# Fitting a nanobody to Cas2

The target was the bacterial CRISPR-associated endoribonuclease Cas2: MRIVLFFDLPTKTAKNKRDYIRFRKYLLNEGFEMMQWSVYTRICNNHESMEKRMNLVQKNLPPKGSVRALPVTEKQYTNMRLMLGEKTSNEEHLKINQMTLF

The starting binder was a 125-residue nanobody: DVQLVESGGGLVQPGGSLRLSCAASGFTFRNYAMGWFRQAPGKEREFIGAISPVGDRTYYADSEQGRFTISRDNSKNTLYLQMNSLRPEDTAVYYCAKAEHRGDGDDIRDWVDYWGQGTLVTVSS

Structure prediction before any mutation:
């Protein structure tokens, strides 16, 4: 299972910037990987682990903005289409594993 | 410890070219936007441009005239600045910068959390 997390946070004021940096660092420290700006993913071993992680994120939310979390299966994630741009190094490792399975 | 080490500076004649490198260590390079700044004697540090964490988007100061190209190699943890058609007014110390966000317009400086030591570029005949 994997969590796909999206956020849209204010960035105008000094406090906004501090809150943005704090939340971004929280996600990275907690095993989230940046897929693209404001989109982060985390692998979870099972549904229980995923729910625990979502609850922990809820306790660490910034004071303003929006944060959305979407649980997906690994199959759903690997079927995501990169319609424009280049894959990240993490996505390249996933592609190699998919090729190996084929 | 975060380290940003610029290299490739030196003396170059007007019209020449120079490629600067910034070797990064102590952080996950691909998670950060990176920027180039320069500071001429007696002037404030001036934004040149920035590149997204994955390298798919580059942003240049409005005053930039297409002579400089920013790139990165995430497999080597290295940021680059290719400078062409150099002029005497390009003489400055060039700094690599690590940023949490690319900025909205002119505020990328507020997102920089670490600066390199700089490399001197002198453009003179």
């Amino acid at each position: 299972m994997r969590i796909v997390l999206f956020f849209d946070l204010p960035t105008k004021t000094a406090k906004n910037k501090r809150d943005y940096i704090r939340f971004r660092k929280y996600l990275l420290n907690e095993g989230f990987e940046m897929m693209q700006w404001s989109v982060y993913t985390r692998i979870c071993n099972n549904h229980e682990s995923m729910e625990k992680r979502m609850n922990l994120v809820q306790k660490n939310l910034p004071p303003k903005g929006s944060v959305r979390a979407l649980p997906v299966t690994e199959k759903q994630y690997t079927n995501m289409r990169l319609m424009l741009g280049e894959k990240t190094s993490n996505e390249e490792h996933l592609k190699i594993n998919q090729m190996t399975l084929f | 410890d975060v380290q940003l080490v610029e290299s490739g500076g030196g003396l170059v004649q007007p019209g020449g070219s120079l490629r600067l490198s910034c070797a990064a260590s102590g952080f996950t390079f691909r998670n950060y936007a990176m920027g180039w700044f320069r500071q001429a004697p007696g002037k404030e540090r001036e934004f040149i441009g920035a590149i997204s964490p994955v390298g798919d988007r580059t942003y240049y100061a409005d005053s930039e005239q297409g002579r400089f190209t920013i790139s990165r190699d995430n497999s080597k943890n290295t940021l680059y600045l290719q400078m062409n058609s150099l002029r005497p007014e390009d003489t400055a110390v060039y700094y690599c910068a690590k940023a949490e966000h690319r900025g909205d317009g002119d505020d990328i400086r507020d997102w920089v959390d670490y600066w390199g030591q700089g490399t001197l570029v002198t453009v003179s005949s």

The site combined a Cas2 helix, where positively charged Lys17, Arg24 and Lys25 lay among Tyr20, Ile21 and Leu28, with a strand and loop bearing Met34, Gln36 and Trp37. The nanobody's CDR1 and CDR3 loops met the helix, while CDR2 lay against Met34 and Trp37. Residues are numbered sequentially along each chain, not by an antibody scheme.

All structures and outcomes here were computed, and binding was never measured. Each round altered the best design so far, called the baseline.

1. Ala33Trp replaced a small CDR1 residue that had no lasting contact with Cas2. Predicted affinity was essentially unchanged, and alanine stayed. The new ring did rest against the target's Trp37, but that extra contact apparently offered little net benefit.

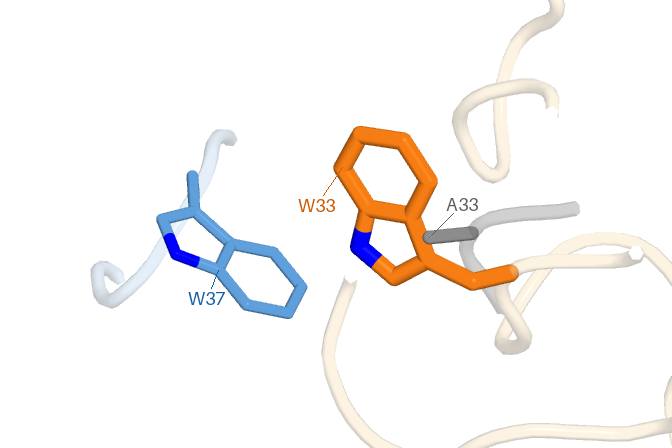
Ala33Trp beside Cas2 Trp37, with the old side chain in gray, the new one in orange and the target in blue. These views use one predicted model apiece and draw its polar contacts as dashes; a bond that most other predictions lack is treated as absent in the text.

2. Asp104Ile changed a CDR3 residue that only grazed the target's Thr11. The variant was expected to be a weaker binder and was dropped. It could not be placed reliably on Cas2, so there were no contacts to explain why, though an exposed loop position may favor a polar side chain.

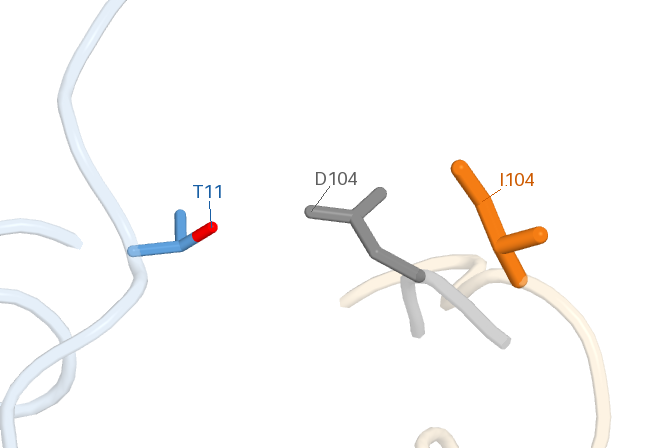
Asp104Ile near Cas2 Thr11.

3. Glu100Asp shortened a CDR3 side chain that lay against the target's Ile21 and formed salt bridges with Arg24 and Lys25. The modelled interaction held steady, leaving the baseline as it was. Aspartate kept Ile21 and Arg24, while the binder's Asp113 took over the bridge to Lys25, which probably compensated for the shorter reach.

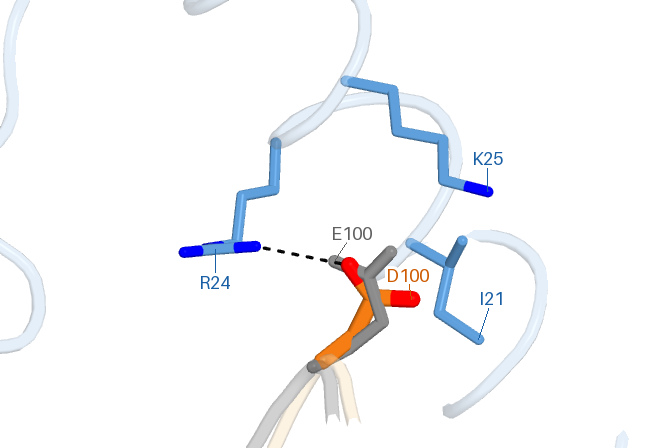
Glu100Asp with Cas2 Ile21, Arg24 and Lys25.

4. Pro53Thr/Val54Pro/Asp113Ser altered two loops. In CDR2, Pro53 had rested on the target's Met34 and Trp37 and Val54 had brushed Thr88, while Asp113 in CDR3 had no consistent partner. Predicted affinity increased, and this became the baseline. The nanobody shifted, with Thr53 forming a backbone hydrogen bond to Trp37 and Pro54 meeting Gln36, while Ser113 stayed out of contact. A better-seated CDR2 was a plausible cause, but no single substitution could be credited.

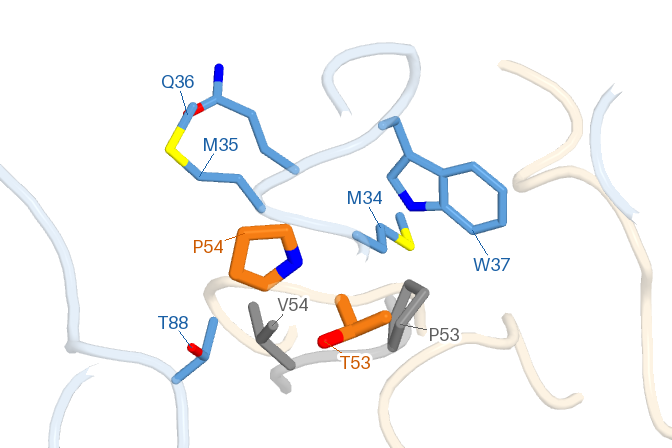
Pro53Thr and Val54Pro with Cas2 Met34, Met35, Gln36, Trp37 and Thr88.

5. Asp56Asn removed the charge from a CDR2 residue with no regular partner on Cas2. It was predicted to leave binding about the same and was not kept. The pose moved, but asparagine found no partner either, suggesting that this charge mattered little.

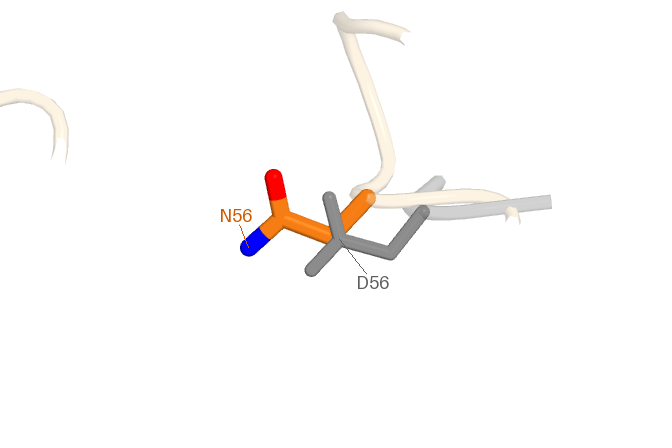
Asp56Asn, with no Cas2 residue close enough to be drawn.

6. Thr53Ala trimmed the CDR2 residue that made the backbone hydrogen bond to the target's Trp37. The modelled interaction got much weaker, so threonine stayed. In the altered pose, the bond was gone, alanine only skimmed Arg24, Met34 and Ser89, and the binder's Pro54 traded Gln36 for Thr88. Threonine's side chain may have held the loop in position, since even a backbone bond depends on the shape around it.

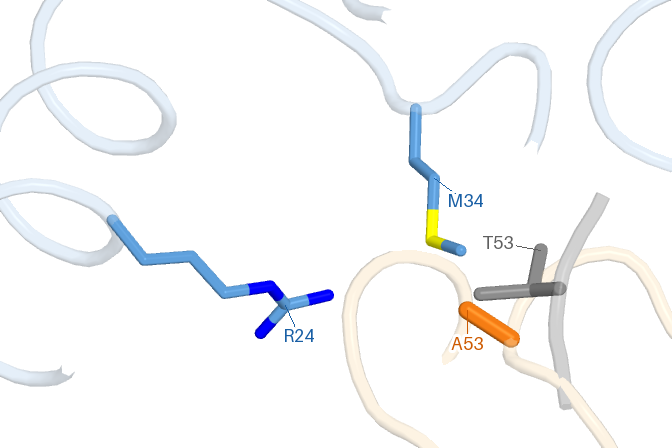
Thr53Ala near Cas2 Arg24 and Met34, with the old binder laid onto the new pose.

7. Tyr32Leu replaced a CDR1 ring that made only glancing contact with the target's Arg24 and Leu28. Predicted affinity decreased sharply, and the substitution was discarded. No dependable pose emerged. The tyrosine may have supported the binding loops in a way its sparse target contacts did not reveal.

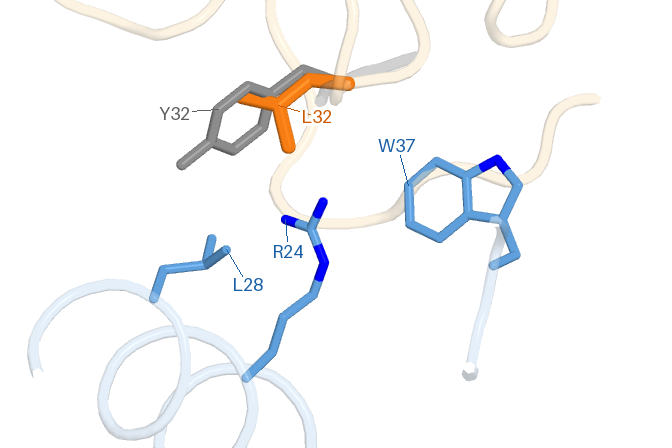
Tyr32Leu laid onto the earlier pose, with Cas2 Arg24, Leu28 and Trp37.

8. Thr53Pro/Asp56Gly/Arg102Val changed two partners of the target's Trp37, the hydrogen-bonded Thr53 and CDR3's closely packed Arg102, along with the unengaged Asp56. The combination was predicted to diminish binding and was set aside. Proline returned to Met34 and Trp37 without the hydrogen bond, valine hardly reached Trp37, and glycine remained unengaged. The binder's Pro54 also lost Gln36 as the pose moved. A looser hold around Trp37 seemed likely, though the individual effects could not be separated.

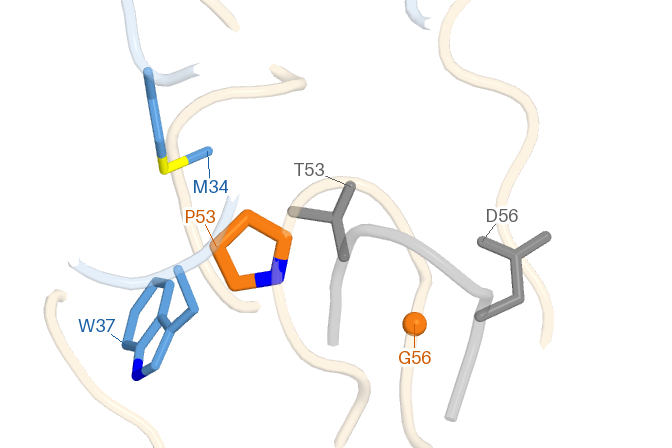
Thr53Pro and Asp56Gly with Cas2 Met34 and Trp37.

9. Ser52Ala/Thr53Pro/Arg102Val repeated two of those substitutions and removed the hydroxyl from Ser52, a CDR2 residue in faint contact with the target's Trp37. This variant was expected to be a far weaker binder, and the baseline stood. Despite a shifted pose, Ala52 still grazed Trp37, Val102 lay against it, and Pro53 made the backbone hydrogen bond while touching Met34. These contacts did not account for so large a loss.

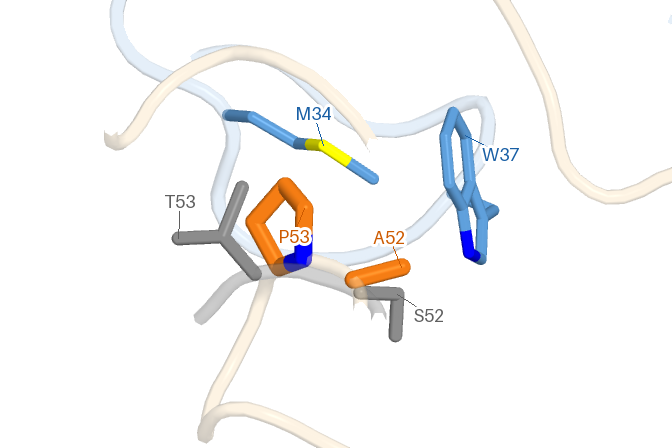
Ser52Ala and Thr53Pro with Cas2 Met34 and Trp37, the old binder laid onto the new pose.

10. Gly55Glu added an acidic side chain at a CDR2 position that had not engaged Cas2. Predicted affinity hardly moved, and glycine was retained. Glutamate just reached the target's Trp37. As the nanobody resettled, its Arg30 gained packing and a hydrogen bond with His93 and its Pro54 met Trp37, but its Asp110 no longer lay against Lys17. The gains and losses may have cancelled.

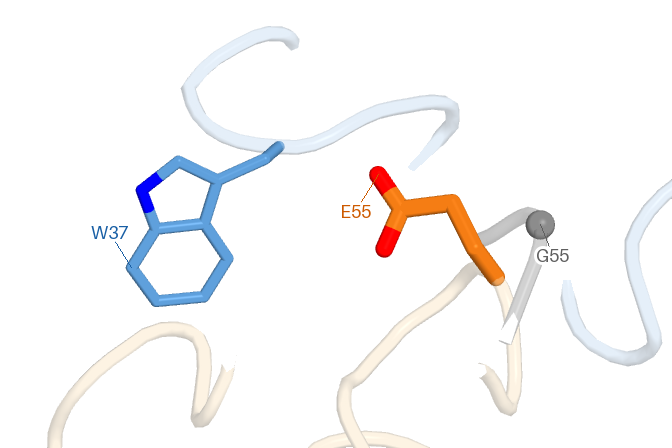
Gly55Glu beside Cas2 Trp37.

11. Asn31His/Ser52Val/Glu100Ile involved all three loops. Asn31 had made a backbone hydrogen bond to the target's Arg24, Ser52 had brushed Trp37, and Glu100 had leaned on Ile21, without its original salt bridges. The modelled interaction became far weaker, and none was kept. In the new pose, histidine preserved the bond and added Leu28, isoleucine covered Ile21 and Arg24, and valine lost touch with Cas2. Removing an acid beside the basic helix, or losing the small polar serine, may have outweighed the added packing.

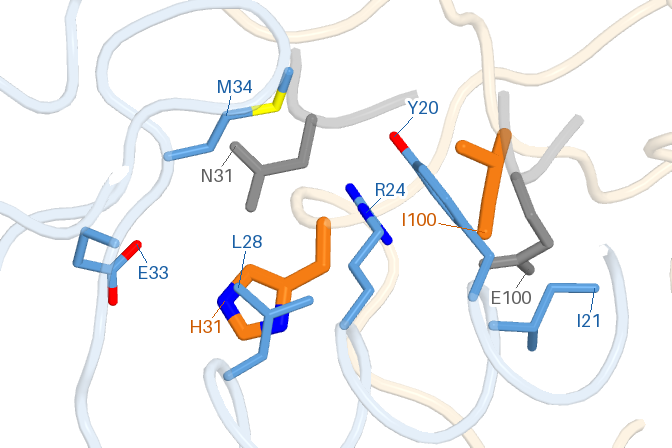
Asn31His and Glu100Ile with Cas2 Tyr20, Ile21, Arg24, Leu28, Glu33 and Met34.

12. Glu100Arg reversed the charge of the CDR3 residue lying on the target's Ile21. It was predicted to diminish binding severely, so glutamate stayed. The variant had no well-defined position on Cas2. A long, positive side chain was probably repelled by the target's Lys17, Arg24 and Lys25, consistent with the earlier tolerance of aspartate.

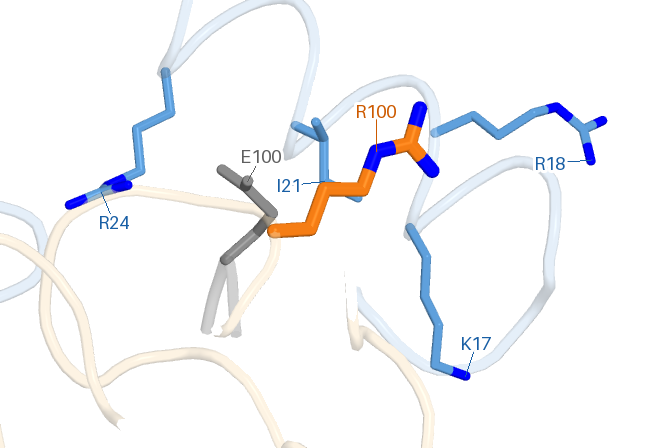
Glu100Arg laid onto the earlier pose, with Cas2 Lys17, Arg18, Ile21 and Arg24.

13. Gly103Pro replaced a flexible CDR3 residue that had no persistent target contact. The result was expected to be a stronger binder and became the baseline. Proline made no steady contact in this model either, but the pose adjusted and the binder's Pro54 gained the target's Thr88. Because proline restricts the backbone, it may have stiffened CDR3 in a shape suited to the site.

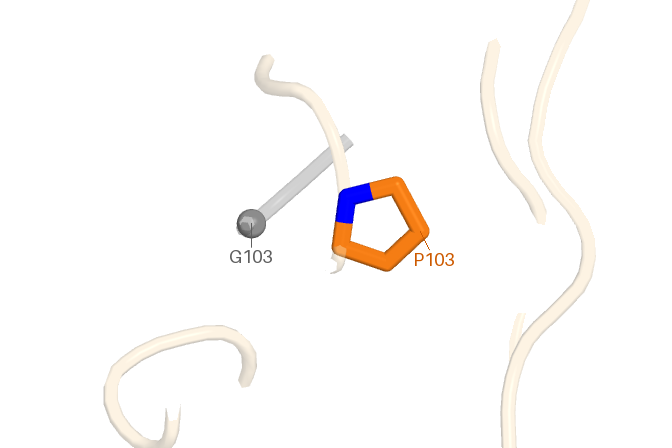
Gly103Pro with the old binder laid onto the new pose and no Cas2 residue close enough to be drawn.

14. Asn31Trp enlarged a CDR1 residue that touched the target's Leu28 and made a backbone hydrogen bond to Arg24. The substitution was predicted to boost binding and was carried forward. Tryptophan kept both contacts and extended to Asn29, although the binder's Asp110 lost its packing against Lys17. The broad ring probably buried more of the helix around the hydrophobic Leu28.

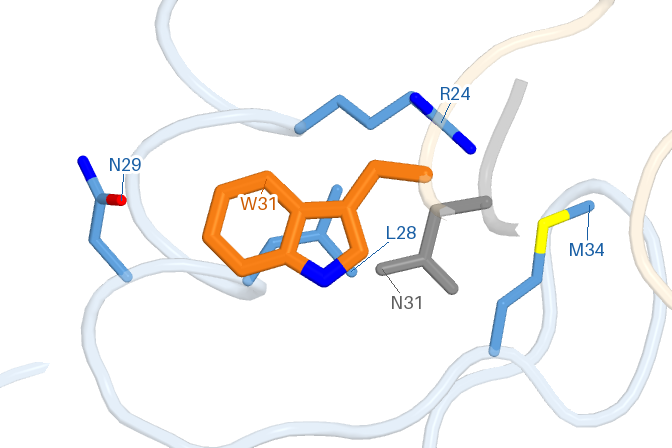
Asn31Trp with Cas2 Arg24, Leu28, Asn29 and Met34.

15. Tyr32Glu put an acid in place of the CDR1 ring, which now lightly touched the target's Arg24 and Lys25. Predicted affinity fell steeply, and tyrosine remained. Glutamate formed salt bridges with both residues, and the binder's Glu100 also bridged to Lys25. However, its Ser52 and Thr53 lost their hydrogen bonds to Trp37, and its His101 left Tyr20 for Arg24 and Met34. Together with the leucine result, this suggested that the ring organized the interface in a way new charge pairs could not replace.

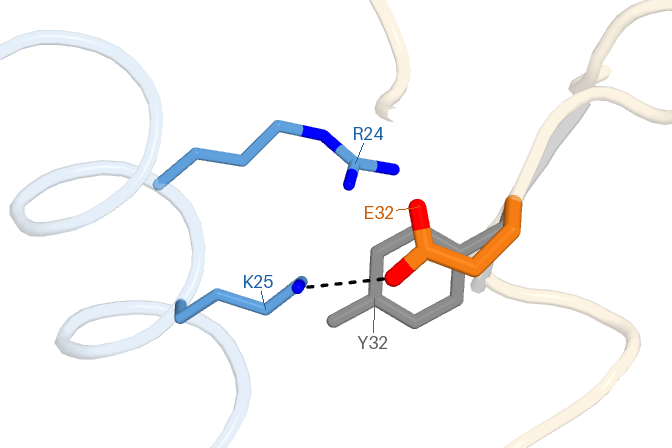
Tyr32Glu with Cas2 Arg24 and Lys25.

16. Thr53Ser/Arg102Tyr/Asp110Tyr replaced the threonine bonded to the target's Trp37, the arginine resting on that ring, and a CDR3 aspartate at the edge of Lys17. The modelled interaction got much weaker, and the baseline was unchanged. Tyr110 settled against Lys17, and the binder's His101 gained a hydrogen bond to Tyr20 and contact with Trp37. Yet positions 52 and 53 both lost their hydrogen bonds to Trp37, which Tyr102 scarcely reached. Loosening CDR2 was a likely cost, though no one substitution could be blamed.

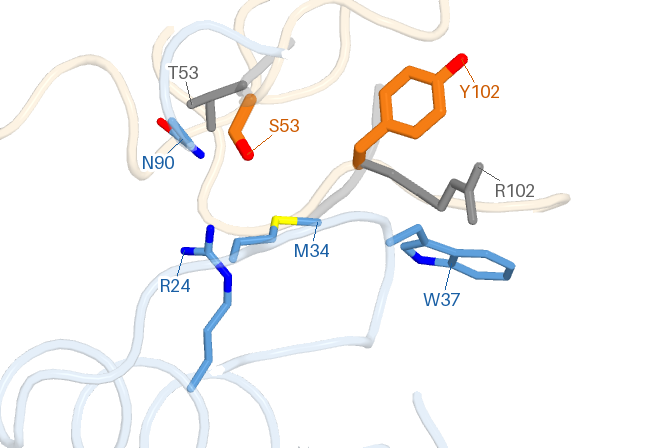
Thr53Ser and Arg102Tyr with Cas2 Arg24, Met34, Trp37 and Asn90.

The best design came from round 14, carried Asn31Trp/Pro53Thr/Val54Pro/Gly103Pro/Asp113Ser, and was expected to be a far stronger binder than the starting nanobody: DVQLVESGGGLVQPGGSLRLSCAASGFTFRWYAMGWFRQAPGKEREFIGAISTPGDRTYYADSEQGRFTISRDNSKNTLYLQMNSLRPEDTAVYYCAKAEHRPDGDDIRDWVSYWGQGTLVTVSS

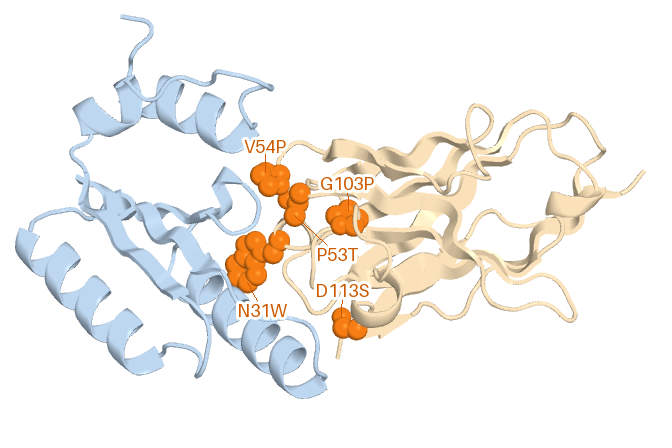
The whole final complex, with Cas2 in pale blue, the nanobody in pale orange and the side chains that differ from the start as orange spheres.

The predictions favored a binder that held both the Cas2 helix and the patch around Trp37. In the confidently modelled final interface, the binder's Ser52 and Thr53 hydrogen-bonded to Trp37, while Arg102 and, in this model, Pro103 lay against it. Pro54 rested on the target's Met34 and Thr88. Threonine was preferred at position 53 and proline at 103, probably for the loop shapes they supported.

Along the helix, the predictions favored a large aromatic at binder position 31 over Leu28 and Asn29, tyrosine at 32, and an acid at 100 beside Ile21 and its basic neighbors. The binder's His101 met Tyr20, its Trp111 spanned Thr11, Lys17, Tyr20 and Ile21, and its Arg30 paired with Glu33 on the strand, although none of these three was varied. The changes to avoid, by these predictions, were a positive charge at 100, isoleucine at 104, loss of the ring at 32, and new contacts gained at the expense of CDR2's hydrogen bonds to Trp37.